A nanobody against the ribonuclease VapC of Leptospira

The starting design was a nanobody of 113 residues that sat against a largely helical face of VapC, touching it with all three CDR loops and part of its framework. All structures and outcomes here were computed, not measured. Numbering is sequential along each chain, with no antibody scheme.

Target: MLIDSDVLIDYLRGYEKAIGWLHSISEPISISGYSYFELVEGCRNTKDLQRLEKFISVFEVLWLEEKEIQHALSILKINKFKNGMGFIDCLIGQTCISYKRRLYTFNLKHYKAFPGIKISKPYEK

Starting design: QVQLQESGGGLVQAGGSLRLSCAASGNISIIIYRGWYRQAPGKEREFVAAINDQGRTAYADSVKGRFTISRDNAKNTVYLQMNSLKPEDTAVYYCASPLQSYWGQGTQVTVSS

A model of the two together, with the target as the first chain:
């Protein structure tokens, strides 16, 4: 299973439903390397980064190969002016397709641009 | 490298209370969180409560208002205070950090009618 940045941000900020949901999972969890970039960029200081690094160490971090990134770019070109898709979401969506993983996210509309993508909400807000 | 040891289980009447303890030993600096999980006979293991590295807590809906998770960092111990116990709470209770594959041996809690 693959977890989007928004779920991980909720957890790191102490949102009860994110804590409960993530801690109830008994199967291996992955994140996209591009979610990792986003989380690092959001850190405000070295202490935040150190906490993030410790937390991320329990997940498998998934990266794309060049051909997969090029496919993500083609999806972005088709969809940029239709639904406002950002390049990070495009790379995360491609990661789900390339690794055949279900993405847990609250941002369902953008990821539907990827044919055959599996997406679910983790919990109700 | 990390050992989790539960204690405090036992037999109690419905409406009673128990306090479970989870002591951690070994390379405890790598533990990111600890939680309590339970498994009744013939049922899947279920989440009960968790406490993260900043002391934020979460509870399963079935135990909210009755159970309280807490920690004592000086003793490297996490507690589960279980109040208003019901026969449905009968299970083996595990202290764990499942994402890191750390599990205790479990402690039996039996709540009689």
């Amino acid at each position: 299973m693959l977890i989007d940045s928004d779920v991980l941000i909720d957890y790191l900020r102490g949102y009860e439903k994110a804590i409960g949901w993530l801690h109830s999972i008994s199967e291996p969890i992955s994140i996209s390397g591009y979610s990792y970039f986003e989380l690092v960029e959001g850190c405000r200081n070295t202490k935040d980064l150190q906490r993030l690094e410790k937390f991320i160490s329990v997940f498998e971090v998934l990266w794309l190969e060049e051909k997969e990134i090029q496919h993500a770019l083609s999806i972005l070109k088709i969809n940029k002016f239709k639904n406002g898709m950002g390049f990070i979401d495009c790379l995360i969506g491609q990661t789900c397709i390339s690794y055949k993983r279900r993405l847990y996210t609250f941002n369902l509309k953008h990821y539907k641009a990827f044919p055959g993508i599996k997406i679910s909400k983790p919990y109700e807000k | 490298q990390v050992q989790l040891q539960e204690s405090g289980g036992g037999l109690v009447q419905a409406g009673g209370s128990l306090r479970l303890s989870c002591a951690a030993s070994g390379n405890i600096s790598i533990i990111i969180y600890r939680g309590w999980y339970r498994q009744a006979p013939g049922k899947e293991r279920e989440f009960v409560a968790a406490i993260n590295d900043q002391g934020r807590t979460a509870y399963a809906d079935s135990v909210k208002g009755r159970f309280t998770i807490s920690r004592d960092n000086a003793k490297n111990t996490v507690y589960l205070q279980m109040n208003s116990l019901k026969p449905e709470d009968t299970a083996v209770y595990y202290c764990a950090s499942p994402l890191q594959s750390y599990w205790g041996q479990g402690t039996q809690v039996t709540v009689s009618s």

The binder's Y33, Y37, F47 and A50 gathered around target H23. Its D53 and K64 formed salt bridges with target R51 and E16, respectively, while L99 lay against target L22 and I29. Each step altered the incumbent, the best design so far, and all changes refer to binder positions.

The first step changed I to R at position 30 and I to K at position 32, in CDR1. I32 had rested on target K54, which I30 only grazed. Predicted binding fell sharply, and no reliable pose emerged. Two positive charges beside a lysine were plausibly repelled.

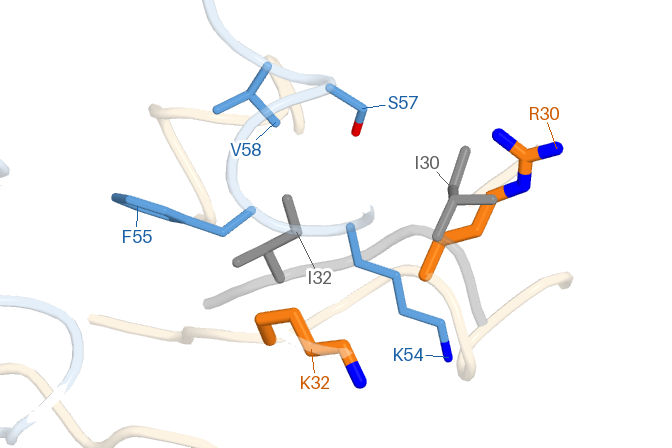
I to R at 30 and I to K at 32 near target K54, F55 and V58, with old side chains gray, new ones orange and target residues blue. Only one of the repeated predictions is pictured each time, with dashes for its possible hydrogen bonds; the text goes by what most predictions agree on, which may be fewer bonds.

Next came D to N at position 53 and A to T at position 58, in CDR2. The aspartate had paired with target R51, and the alanine had touched target E16 and I19. Together they produced a large predicted loss, leaving the placement uncertain. Removing the charge opposite R51 was a likely cause.

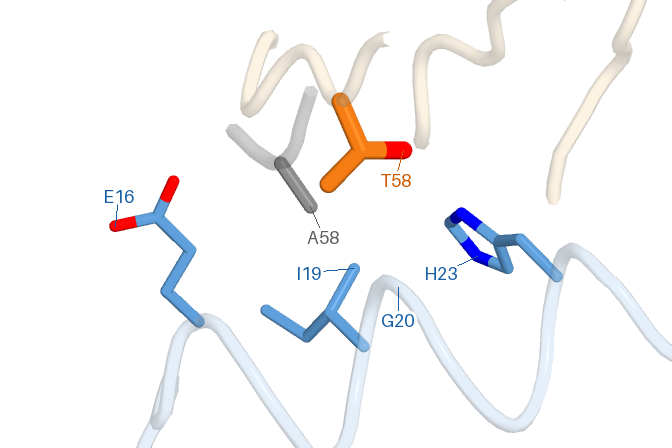
A to T at 58, with target E16, I19, G20 and H23.

The following step combined D to A at position 53, the partner of target R51, with R to L at position 56, which lay on target G14. This binder was expected to hold far less well than the incumbent and had no dependable pose. Alanine could not sustain the salt bridge, though the leucine may also have mattered.

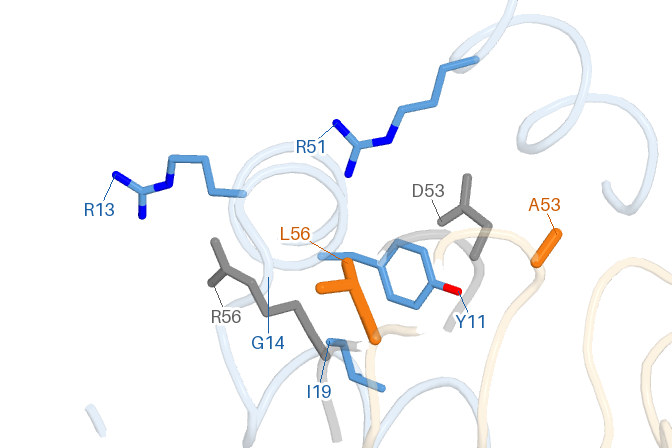
D to A at 53 and R to L at 56, with target Y11, G14 and R51.

T to G at position 57 was paired with A to I at position 58. The threonine had skimmed target E16, and the alanine had met E16 and I19. The computed effect was neutral, so the incumbent stayed. G57 made no lasting contact, while I58 kept both neighbours, suggesting room for a larger side chain.

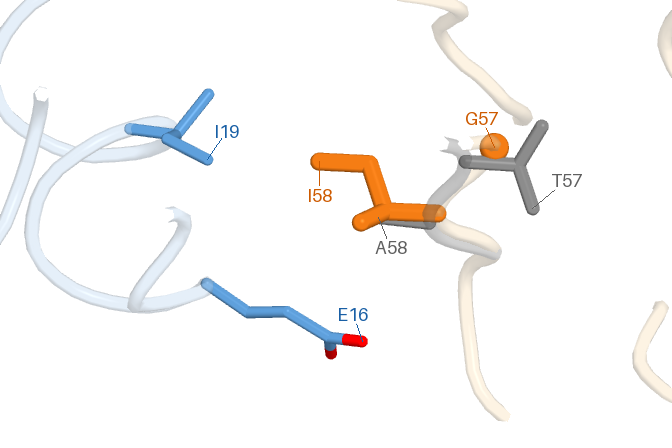
T to G at 57 and A to I at 58 by target E16 and I19, with the old binder laid onto the new pose.

Y to N at position 33, which leaned on target H23, came with T to Y at position 57, at the fringe of target E16. The variant was predicted to bind worse. N33 kept its contact with H23 and added a hydrogen bond, while Y57 only brushed target E16 and I19. These contacts did not explain the loss.

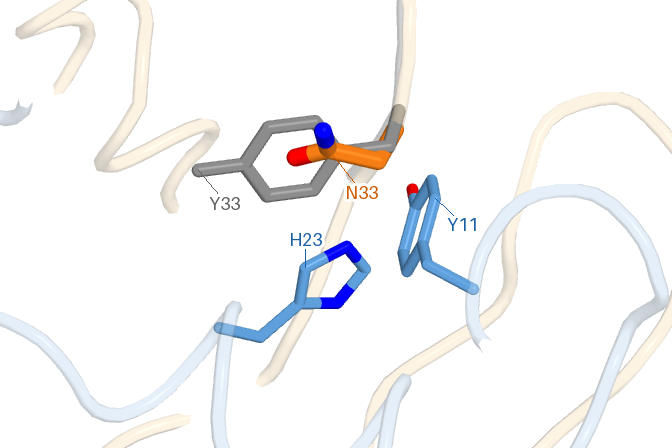
Y to N at 33, with target Y11 and H23.

Another step changed I to G at position 32, against target K54, and N to K at position 52, loosely near target Y11, I19 and R51. The pair caused a steep loss in modelled binding, with no trustworthy pose. Glycine may have left a gap, and lysine may have been repelled by R51.

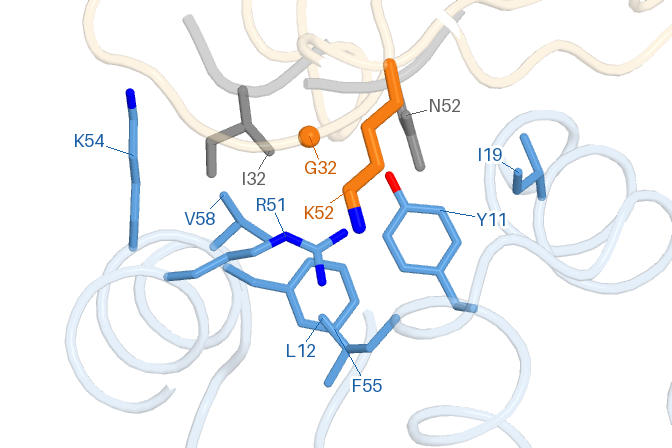
I to G at 32 and N to K at 52 near target Y11, R51 and K54, with the variant laid onto the earlier pose.

D to M at position 53 then replaced the partner of target R51 on its own. The binder was predicted to hold much more weakly and could not be placed with confidence. A nonpolar chain apparently could not substitute for the ion pair.

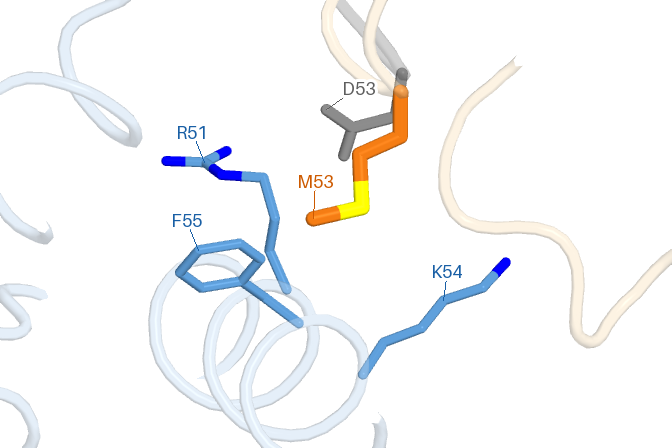
D to M at 53, with target R51, K54 and F55.

D to N at position 53, opposite target R51, was also made alone. The computed effect was a large reduction, again without a credible pose. Asparagine has nearly the shape of aspartate, so the negative charge was probably what counted.

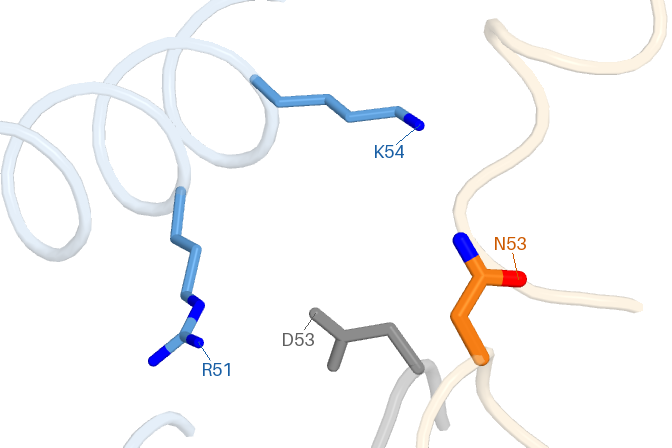
D to N at 53, with target R51 and K54.

Y to N at position 33, on target H23, returned alongside R to N at position 56, on target G14. This variant was predicted to bind better and became the incumbent. N33 hydrogen-bonded to target Y11 and H23, and N56 still touched G14. The new bonds or the lost positive charge may have helped, but N33 had also appeared in a weaker design and could not be credited alone.

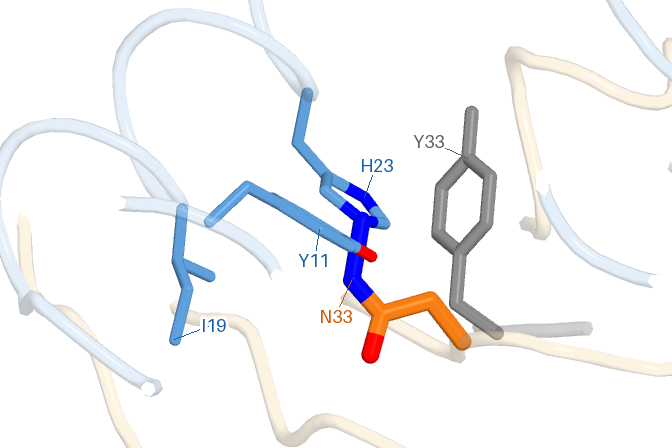
Y to N at 33, with target Y11, I19 and H23.

N to V at position 52 was joined by L to M at position 99, in CDR3. The asparagine had lightly touched target Y11, G14, I19 and R51, while the leucine now lay on target L22 and V58. The pair produced a predicted gain and was carried forward. V52 settled against Y11 and I19, and M99 against target H23, V58 and F59. Better nonpolar packing at either site could account for it.

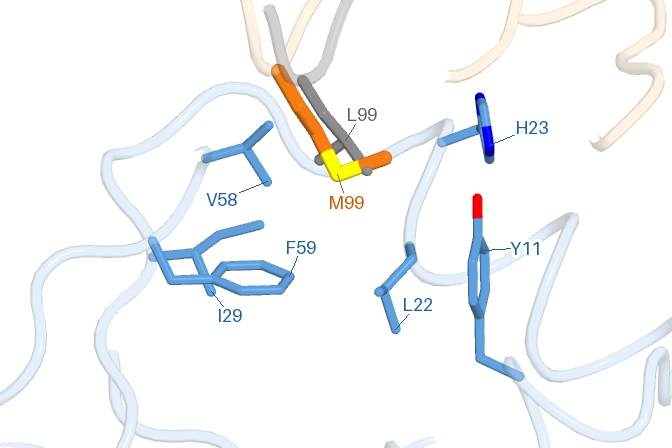
L to M at 99, with target L22, H23, V58 and F59.

P to L at position 98 altered a CDR3 residue that had scarcely reached target H23. The binder was expected to hold far better and became the incumbent. L98 nestled among target Y11, L22, H23 and F55, probably filling a hydrophobic hollow that proline had left open. CDR1 also adjusted, losing its backbone hydrogen bonds to target K54 as I30 met target V58 and N33 packed against Y11.

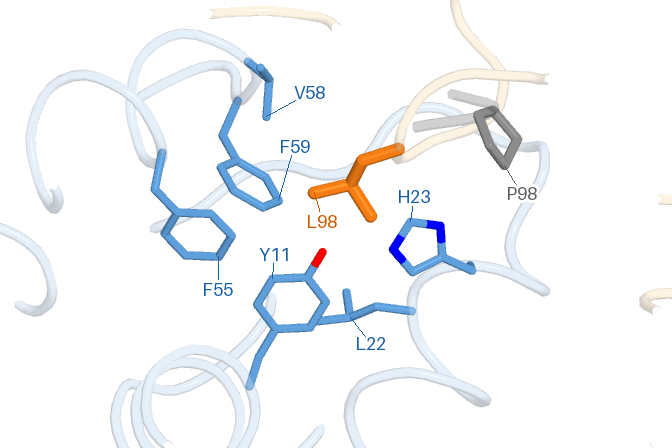
P to L at 98 among target Y11, L22, H23 and F55, with the old binder laid onto the new pose.

The next step changed N to Y at position 33, on target Y11, and N to V at position 56, on target G14. Predicted binding dropped greatly. Y33 lay against target F55 and V58, hydrogen-bonding to the backbone of F55, while V56 made only glancing contacts. L98 lost its hold on Y11, so the tyrosine may have crowded it.

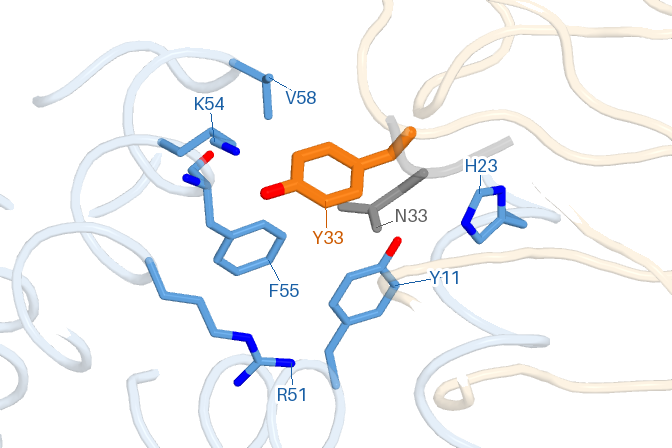
N to Y at 33, with target Y11, F55 and V58.

N to Y at position 33, beside target Y11, was then combined with M to L at position 99, which covered target I29, V58 and F59. The variant was predicted to bind worse. L99 kept all three contacts, and Y33 touched Y11 and target F55. The ring may have competed with L98 for space, though neither change was isolated.

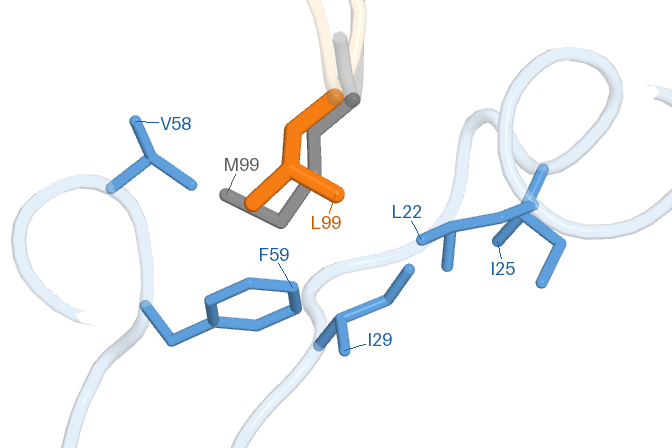
M to L at 99, with target I29, V58 and F59.

Q to G at position 54 and M to G at position 99 removed side chains resting on target R51 and on target I29, V58 and F59, respectively. There was no net change in predicted binding, and the incumbent stayed. Both glycines made only faint contact. L98 extended to V58, perhaps compensating.

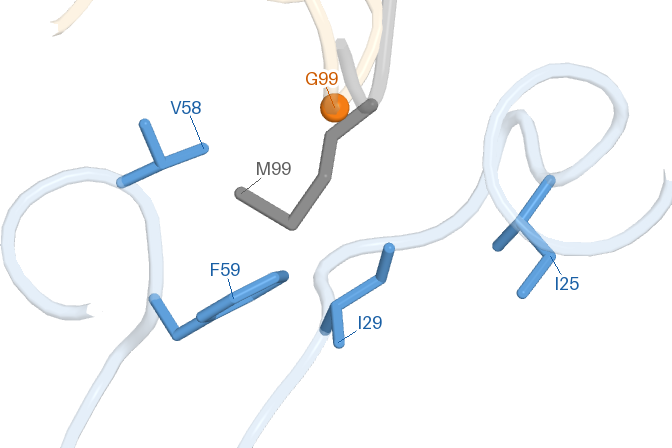
M to G at 99, with target I25, I29, V58 and F59.

Q to W at position 54, against target R51, came with N to I at position 56, against target G14. The binder was expected to hold far less well. W54 touched R51 and target L12, and I56 stayed on G14, but N33 left target Y11 and I30 left target V58. Added bulk in CDR2 may have displaced CDR1.

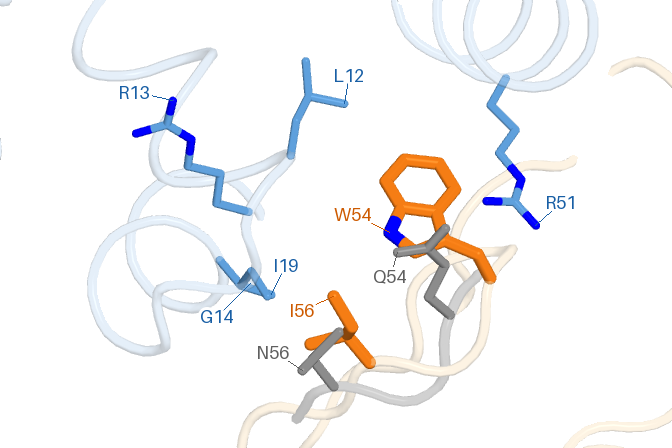
Q to W at 54 and N to I at 56, with target L12, G14 and R51.

D to R at position 53 reversed the charge that paired with target R51. The computed effect was a large reduction. R53 lay against R51, and binder Q54 lost its contact there, consistent with repulsion replacing attraction.

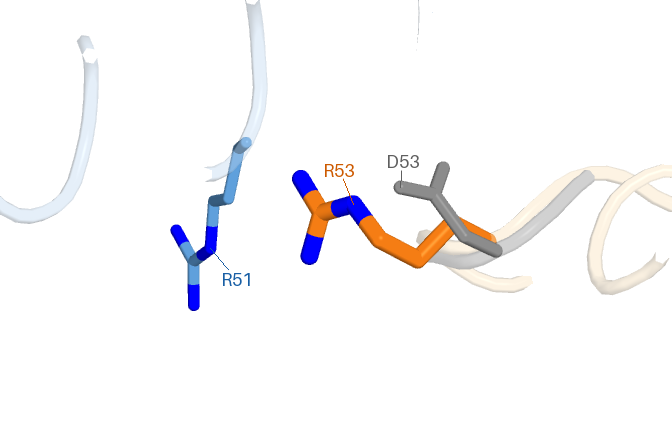
D to R at 53, with target R51.

The best design overall carried N33, V52, N56, L98 and M99. It was predicted to bind far better than the start, with a confidently modelled interface.

Final design: QVQLQESGGGLVQAGGSLRLSCAASGNISIIINRGWYRQAPGKEREFVAAIVDQGNTAYADSVKGRFTISRDNAKNTVYLQMNSLKPEDTAVYYCASLMQSYWGQGTQVTVSS

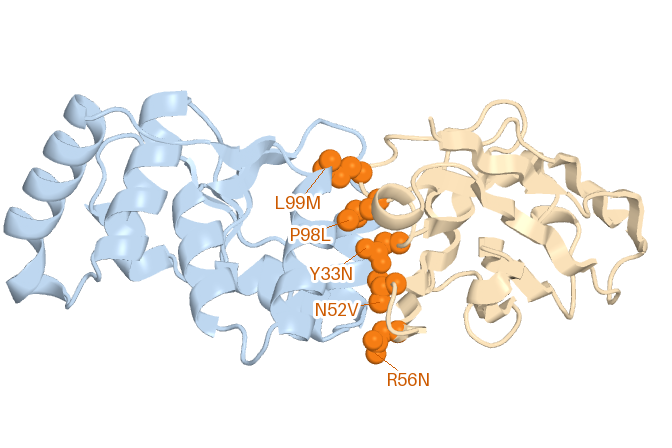
The final complex, with the target pale blue, the binder pale orange and side chains differing from the start as orange spheres.

The predictions favored two anchors: aspartate at binder position 53, opposite target R51, and leucine at 98, among target Y11, L22, H23 and F55. Around these, they favored small polar asparagines at 33 and 56 and valine at 52, although each arrived as half of a pair. Binder Y37, F47 and A50 on target H23, and binder K64 on target E16, persisted but were never varied. Positions 54 and 99 together tolerated glycine, and 57 and 58 tolerated glycine with isoleucine. The predictions disfavored neutral or positive residues at 53 and, less certainly, added positive charge near target R51 and K54, tyrosine at 33 alongside L98, and hydrophobic residues at 56.